Antibody edits against acyl-coenzyme A thioesterase 13

The target was acyl-coenzyme A thioesterase 13 from Rhabditomorpha: MRPISASEGRVKVEFEVTPAMTNPWGGLHGGCTATLVDVVTTAACLVTPRGKPGVSVDLHVTYLAAAREGDSLIMDAEVIKAGKTLAFTRADLILKESNRIVATGLHTKAFPPEK

The starting antibody Fv, numbered sequentially along each chain: VH: EVQLQQSGPELEKPGASVKISCKASGYISELDVINWVKQSNGKSLEWIGNILLYKGNTSYNQKFKGRATLTVDKSSSTAYMQLKSLTSEDSAVYYCARRANEGEYIDYWGQGTTLTVSS VL: DIQMTQSPASLSASVGETVTITCRASKNIGTELAWYQQKQGKSPQLLVYNANSLEEGVPSRFSGSGSGTQFSLKINSLQPEDFGSYYCQHYSSYPVTFGGGTKLEIK

Computed backbone of the complex, before any changes:
């Protein structure tokens, strides 16, 4: 996974689909996509003034298109809203050459109070 | 019922820049991708690149990389293509076109924008 | 890049005739091929996708066939509105590319 850019609350990474990431039919495994949404949206939270990873409250992934072994993908993650104890994030998984959206994810992070 | 309305004809001099607009209306979603296609001499069709209408991510045909720039204004659902350092070889009809939901083919084309580059 | 070789470049035919246009890909593209019709002075319109699937609203006298590297568009019982230019396009990989076109003229 290679970083493309990072700015306050937004992170883009690039990667290729490897054989280890695929389901038995040769497509990008849905669980792999969900893990990447989690990781990259958490990275977007780290690039904010709060600067903390938080803990997951919910993770919702919508699968829109297939990706195959050898495809180049971009995960584009953004903090949509950050409140006192919650951050609401979104990520889109995009086929690099076609710009077809493979999946979109919503990830809510919690930041329990510290003493 | 998607509609793609392109800006009007352009007449330019060599070395100038031009920016062509493509306004999408009707049923539009953040998943929509706009392709740009050049038609030379009323016949030859070449893919220039595409852009994700909402997020602005781009991909270019290597042949046009560095000369064409694709952008979007998501608030107005408008895509733009800018060509710099124009030559007479850039004289053509330019289409914006929507990528189909079901595959990587084009299911709807704008009306075209004629660009004439002459000295 | 995958090259699309389309033939013939031009074709004259009479109303009521049946014509066939062919397209050859330089690599195996499976069935990832579309056909477009362009009438004079107008933008292209989708006729066929996935090699043999008719777009909604396209008359059944149009049919597409082929897979791999060899593809055809057949127009049965030509009508006056069928005259114009036809293009194949592959979408198996990027950049997508088009055939050189076939101009179908009234005899």
């Amino acid at each position: 996974m290679r970083p493309i850019s990072a700015s306050e609350g937004r992170v883009k990474v690039e990667f290729e689909v490897t054989p280890a990431m695929t389901n038995p039919w040769g497509g990008l495994h849905g669980g792999c996509t969900a893990t990447l949404v989690d990781v990259v949206t958490t990275a977007a939270c780290l690039v904010t003034p709060r600067g903390k990873p938080g803990v997951s409250v919910d993770l919702h992934v919508t699968y829109l298109a297939a990706a195959r072994e050898g495809d180049s993908l971009i995960m584009d993650a953004e903090v949509i809203k950050a409140g006192k104890t919650l951050a609401f994030t979104r990520a889109d998984l995009i086929l690099k050459e076609s710009n077809r959206i493979v999946a979109t994810g919503l990830h809510t992070k919690a930041f329990p109070p510290e003493k | 019922e998607v509609q793609l309305q392109q800006s009007g004809p352009e007449l330019e001099k060599p070395g100038a820049s031009v920016k062509i607009s493509c306004k999408a209306s009707g049923y539009i979603s953040e998943l929509d991708v706009i392709n740009w296609v050049k038609q030379s001499n009323g016949k030859s069709l070449e893919w220039i690149g595409n852009i994700l209408l909402y997020k602005g991510n781009t991909s270019y045909n290597q042949k046009f990389k560095g000369r064409a720039t694709l952008t979007v204004d998501k608030s107005s659902s408008t895509a733009y293509m800018q060509l710099k350092s124009l030559t007479s070889e850039d004289s053509a009809v330019y289409y914006c076109a929507r990528r189909a939901n079901e595959g990587e083919y084009i299911d709807y084309w704008g009306q075209g924008t004629t660009l004439t580059v002459s000295s | 890049d995958i090259q699309m070789t389309q033939s013939p470049a031009s074709l004259s035919a009479s109303v009521g005739e049946t014509v066939t246009i062919t397209c050859r890909a330089s690599k195996n593209i499976g069935t990832e091929l579309a056909w477009y019709q362009q009438k004079q002075g107008k933008s292209p319109q989708l006729l066929v996708y996935n090699a043999n699937s008719l777009e909604e609203g396209v008359p059944s006298r149009f049919s597409g066939s082929g897979s791999g590297t060899q593809f055809s568009l057949k127009i049965n019982s030509l009508q006056p509105e069928d005259f114009g230019s036809y293009y194949c396009q592959h979408y198996s990989s990027y950049p997508v590319t088009f055939g050189g076109g076939t101009k179908l003229e009234i005899k």

All structures and outcomes here are computed predictions, not experimental measurements.

The first mutant carried heavy-chain L31I in CDR-H1, where the leucine lay against target L64 and I101. It ranked about the same, so the starting design remained the running best. Isoleucine kept I101 but lost L64, a contact that apparently mattered little on its own here.

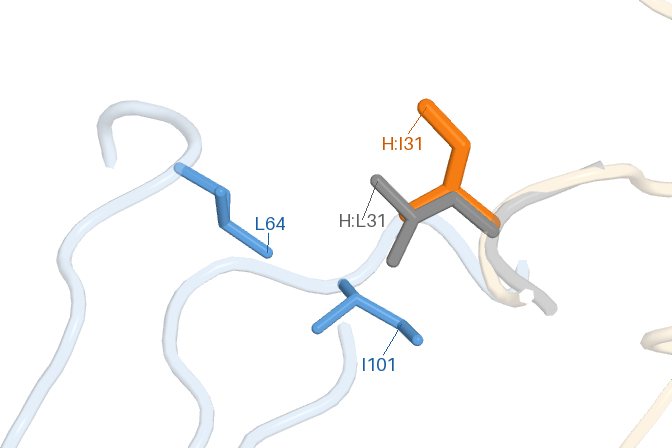
Heavy-chain L31I beside target L64 and I101, with the old side chain gray, the new one orange and target residues blue. These views use one predicted model apiece and draw its polar contacts as dashes; the text counts only contacts that most of the models share.

Heavy-chain N57L changed a CDR-H2 asparagine whose backbone hydrogen-bonded to target N99. This mutant ranked better and became the running best. Leucine kept that bond and added packing against target I94 and N99, probably a better use of a partly nonpolar surface. Heavy-chain Y54 gained contacts with target D92 and I101, and heavy-chain S59 a hydrogen bond to target N99. Heavy-chain E30 lost its salt bridge to target R90, and heavy-chain A100 its backbone bond to target R100.

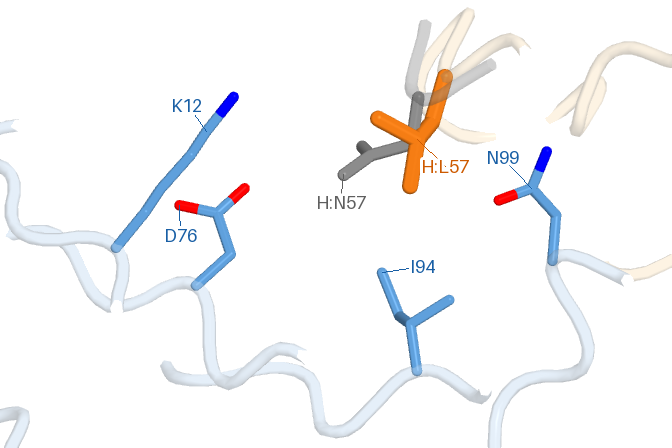
Heavy-chain N57L with target K12, D76, I94 and N99.

Next came heavy-chain S59L, also in CDR-H2. The serine rested on target E97 and hydrogen-bonded to its backbone and to target N99. The mutant ranked far worse and could not be placed reliably on the target. Leucine has no hydroxyl to make those bonds, and its bulk may also have crowded the loop.

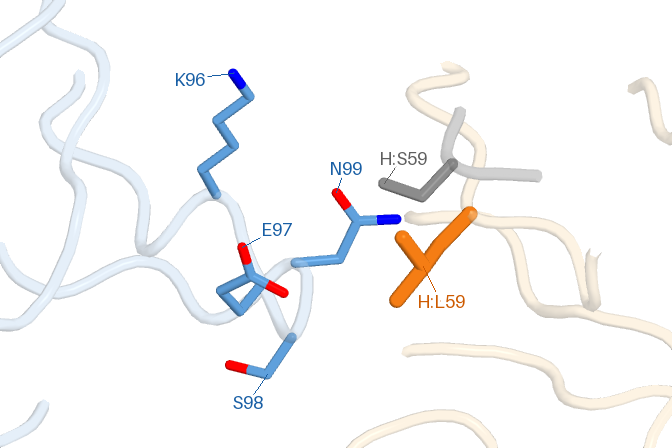
Heavy-chain S59L with target K96, E97, S98 and N99.

Heavy-chain L31V shortened a leucine that, in the running best, touched only target I101. The result ranked worse. Valine still met I101, but heavy-chain Y54 lost its hydrogen bond to target D92, and heavy-chain N101 its bond and packing with target I101. The smaller side chain may have supported the neighboring loops less well.

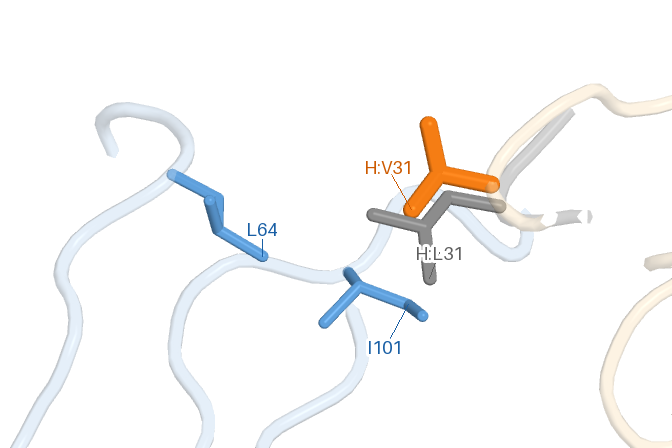
Heavy-chain L31V with target L64 and I101.

Heavy-chain N50S replaced a CDR-H2 asparagine that hydrogen-bonded to the backbone of target E97 and to target N99. It ranked far worse, with no dependable binding pose predicted. Serine is polar too, but was probably too short to bridge these partners.

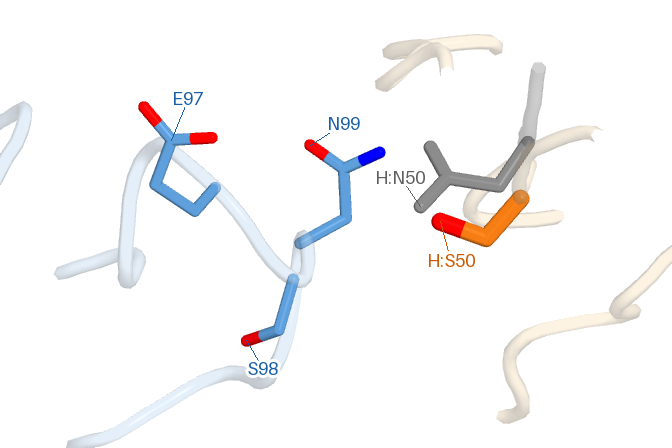
Heavy-chain N50S with target E97, S98 and N99.

With heavy-chain L31R, the leucine against target I101 became a long, charged residue. The design ranked better, and R31 joined L57 in the running best. Arginine packed against both target L64 and I101, while heavy-chain K55 slipped off target I94. The arginine formed no salt bridge, so its reach and aliphatic stem are likelier explanations than its charge.

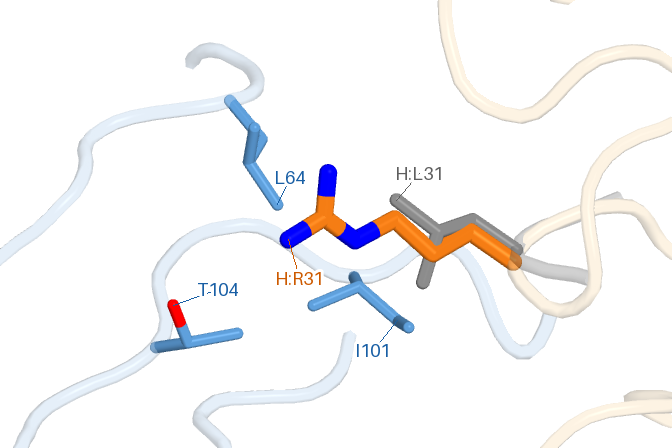
Heavy-chain L31R with target L64, I101 and T104.

The next mutant combined heavy-chain L57H with light-chain Y94N in CDR-L3. The leucine had packed on target I94 and N99, with its backbone bonded to N99, and the tyrosine had covered target E97 and S98. Together the edits ranked far worse. Histidine kept the backbone bond, touched target K12, I74, D76 and I94, and hydrogen-bonded to D76. The new asparagine packed and hydrogen-bonded with target E97 but left S98. Elsewhere, heavy-chain N50 lost its bond to the target E97 backbone, and heavy-chain Y54 and S59 lost packing. The new polar contacts may not have repaid a disturbed grip on the loop, though neither edit can be blamed individually.

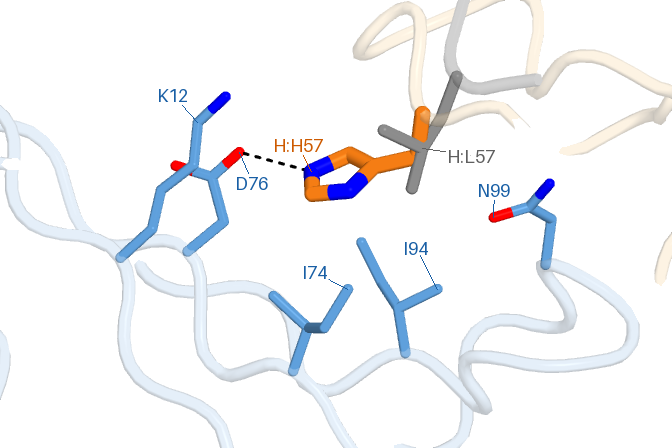
Heavy-chain L57H with target K12, I74, D76, I94 and N99.

Heavy-chain E102S altered a CDR-H3 glutamate that held target R100 through a backbone hydrogen bond. The ranking hardly moved, and the edit was not kept. Serine made the same bond, which suggests that the main chain did the work here. Heavy-chain Y54 came away from target I101 at no evident cost.

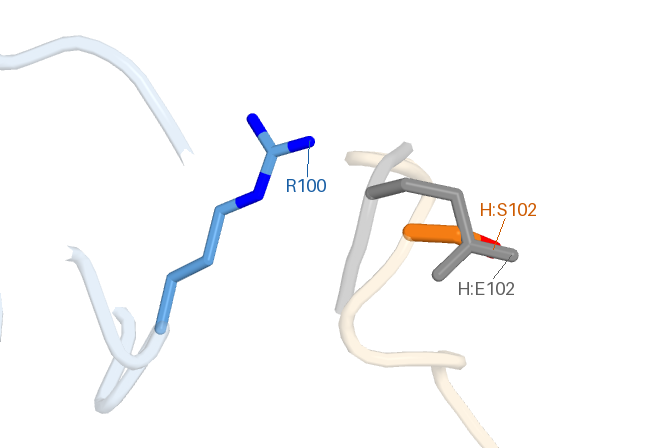
Heavy-chain E102S with target R100.

Heavy-chain N50S was then tried in the design carrying R31, where the asparagine bonded to the backbones of target E97 and S98 as well as to target N99. This mutant ranked worse. A pose was obtained this time, but the serine only grazed S98 and N99 and made none of the bonds, again suggesting insufficient reach.

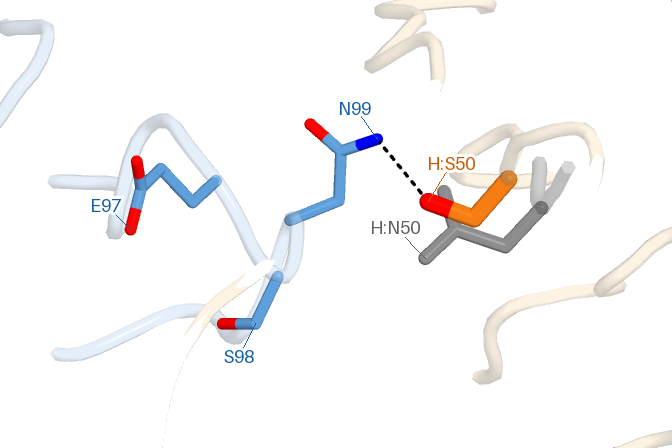
Heavy-chain N50S with target E97, S98 and N99.

Heavy-chain R31Y was paired with heavy-chain E104P in CDR-H3. The arginine had lain against target L64 and I101, and the glutamate had formed a salt bridge with target R100. The pair ranked better, and both edits entered the running best. Tyrosine kept both packing partners, whereas proline merely brushed R100. Light-chain E32 gained a salt bridge to target R68, heavy-chain K55 returned to target I94, and heavy-chain Y54 left target I101. An aromatic ring plausibly suits the two aliphatic partners, and proline may have stiffened CDR-H3, but the gain cannot be assigned to either edit alone.

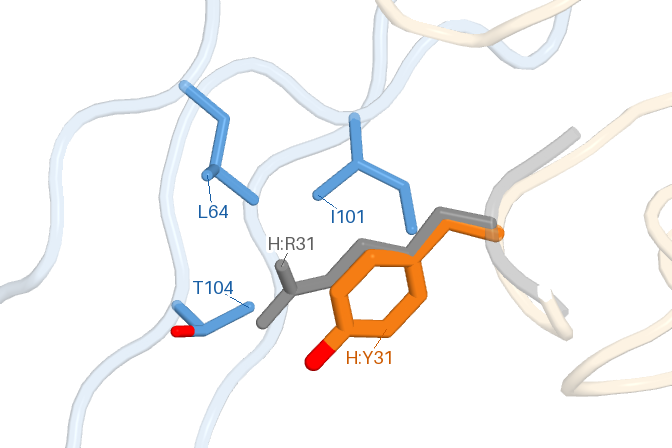
Heavy-chain R31Y with target L64, I101 and T104.

Heavy-chain N50H put a ring in place of the amide bonded to target E97, S98 and N99. The mutant ranked far worse and yielded no trustworthy pose. Histidine can form hydrogen bonds, but its size and geometry probably did not match these partners.

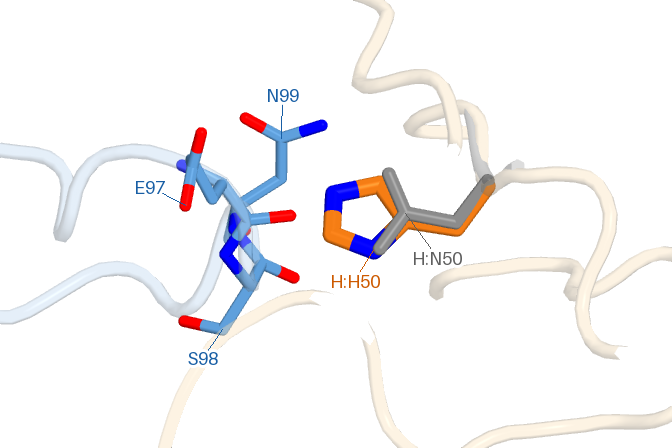
Heavy-chain N50H, overlaid on the earlier design's pose, with target E97, S98 and N99.

In CDR-H3, heavy-chain N101S shortened an asparagine that packed on target I101 and hydrogen-bonded to that residue's backbone, while its own backbone bonded to target R100. This ranked far worse, and the antibody's placement became uncertain. Serine could in principle keep the bond to R100, so the likelier loss was the side chain's hold on I101.

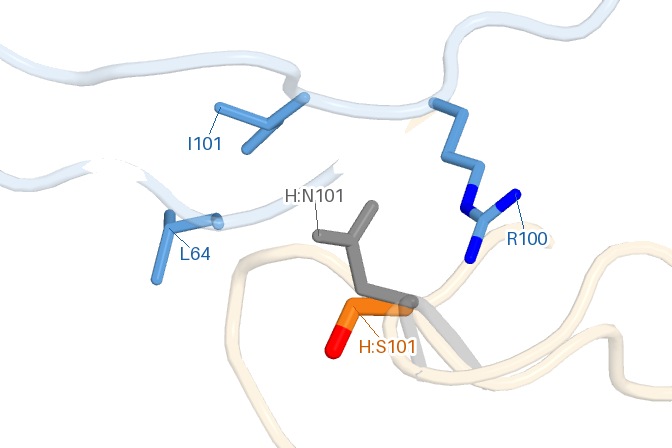
Heavy-chain N101S, overlaid on the earlier design's pose, with target L64, R100 and I101.

Heavy-chain L57I exchanged isomers at the position that packed against target I94 and N99 and made a backbone bond to N99. It ranked far worse, and no convincing complex emerged. Hydrophobicity alone was evidently not enough. Branching next to the backbone may have hindered the packing or the bond, though there were no reliable contacts to confirm this.

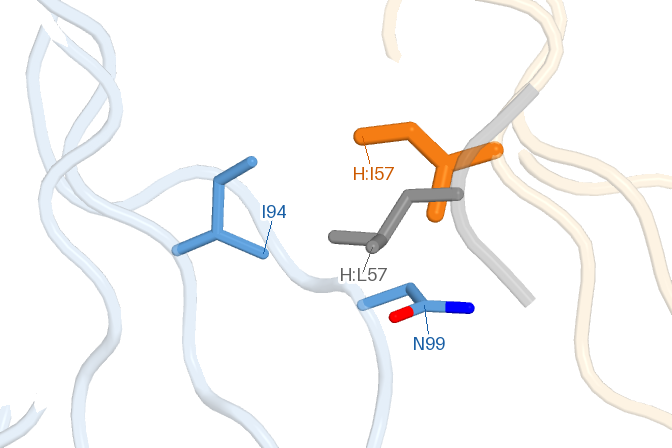
Heavy-chain L57I with target I94 and N99.

Heavy-chain N50L offered a nonpolar side chain of similar size to the asparagine that bonded to target E97, S98 and N99. It too ranked far worse, without a well-defined pose. Taken with serine and histidine, leucine suggests that this position needed both the reach and the hydrogen-bonding pattern of the amide.

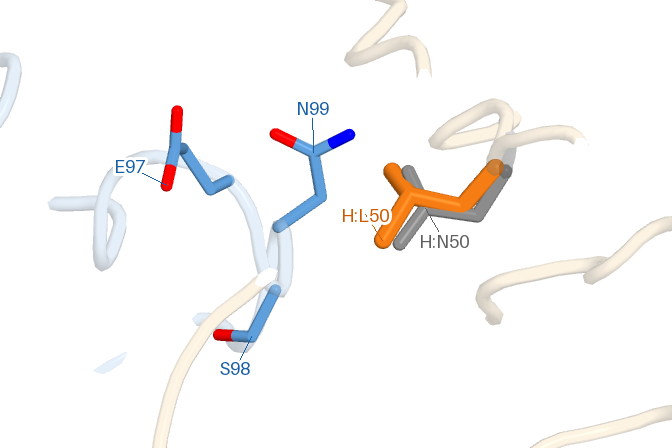
Heavy-chain N50L, overlaid on the earlier design's pose, with target E97, S98 and N99.

The overall best design carried heavy-chain L31Y, N57L and E104P. It ranked far better than the start and had a confidently predicted interface.

Its sequence: VH: EVQLQQSGPELEKPGASVKISCKASGYISEYDVINWVKQSNGKSLEWIGNILLYKGLTSYNQKFKGRATLTVDKSSSTAYMQLKSLTSEDSAVYYCARRANEGPYIDYWGQGTTLTVSS VL: DIQMTQSPASLSASVGETVTITCRASKNIGTELAWYQQKQGKSPQLLVYNANSLEEGVPSRFSGSGSGTQFSLKINSLQPEDFGSYYCQHYSSYPVTFGGGTKLEIK

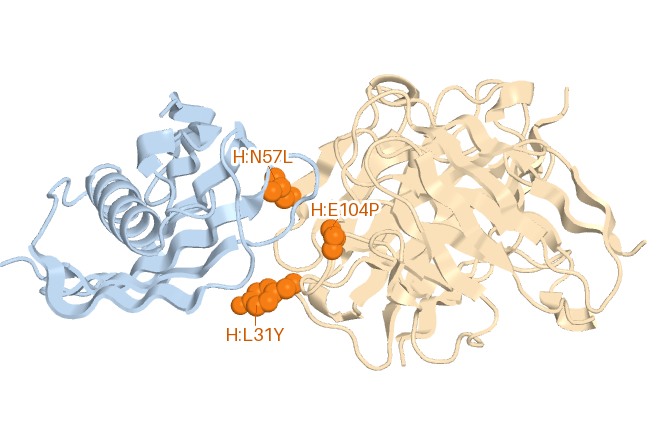
The whole final complex, with the target pale blue, the binder pale orange and side chains that differ from the start as orange spheres.

The predictions favor a binder that grips the target loop from E97 to I101 with well-placed hydrogen bonds, many of them to its backbone. That meant asparagine at heavy-chain 50 and 101 and a small hydroxyl at heavy-chain 59. Beside this polar core they favor fitted packing: leucine at heavy-chain 57 against target I94 and N99, and a long or large side chain at heavy-chain 31 against target L64 and I101, either arginine or, alongside E104P, tyrosine. The final model also had light-chain Y94 over target E97 and S98, and salt bridges from heavy-chain K55 to target D76 and D92 and from light-chain E32 to target R68, none of them tested separately. An acidic side chain near target R100 seemed dispensable at heavy-chain 102 and 104.

The predictions argue against replacing either asparagine, putting leucine at heavy-chain 59, shrinking heavy-chain 31 to valine, using isoleucine at heavy-chain 57, or combining histidine there with light-chain Y94N.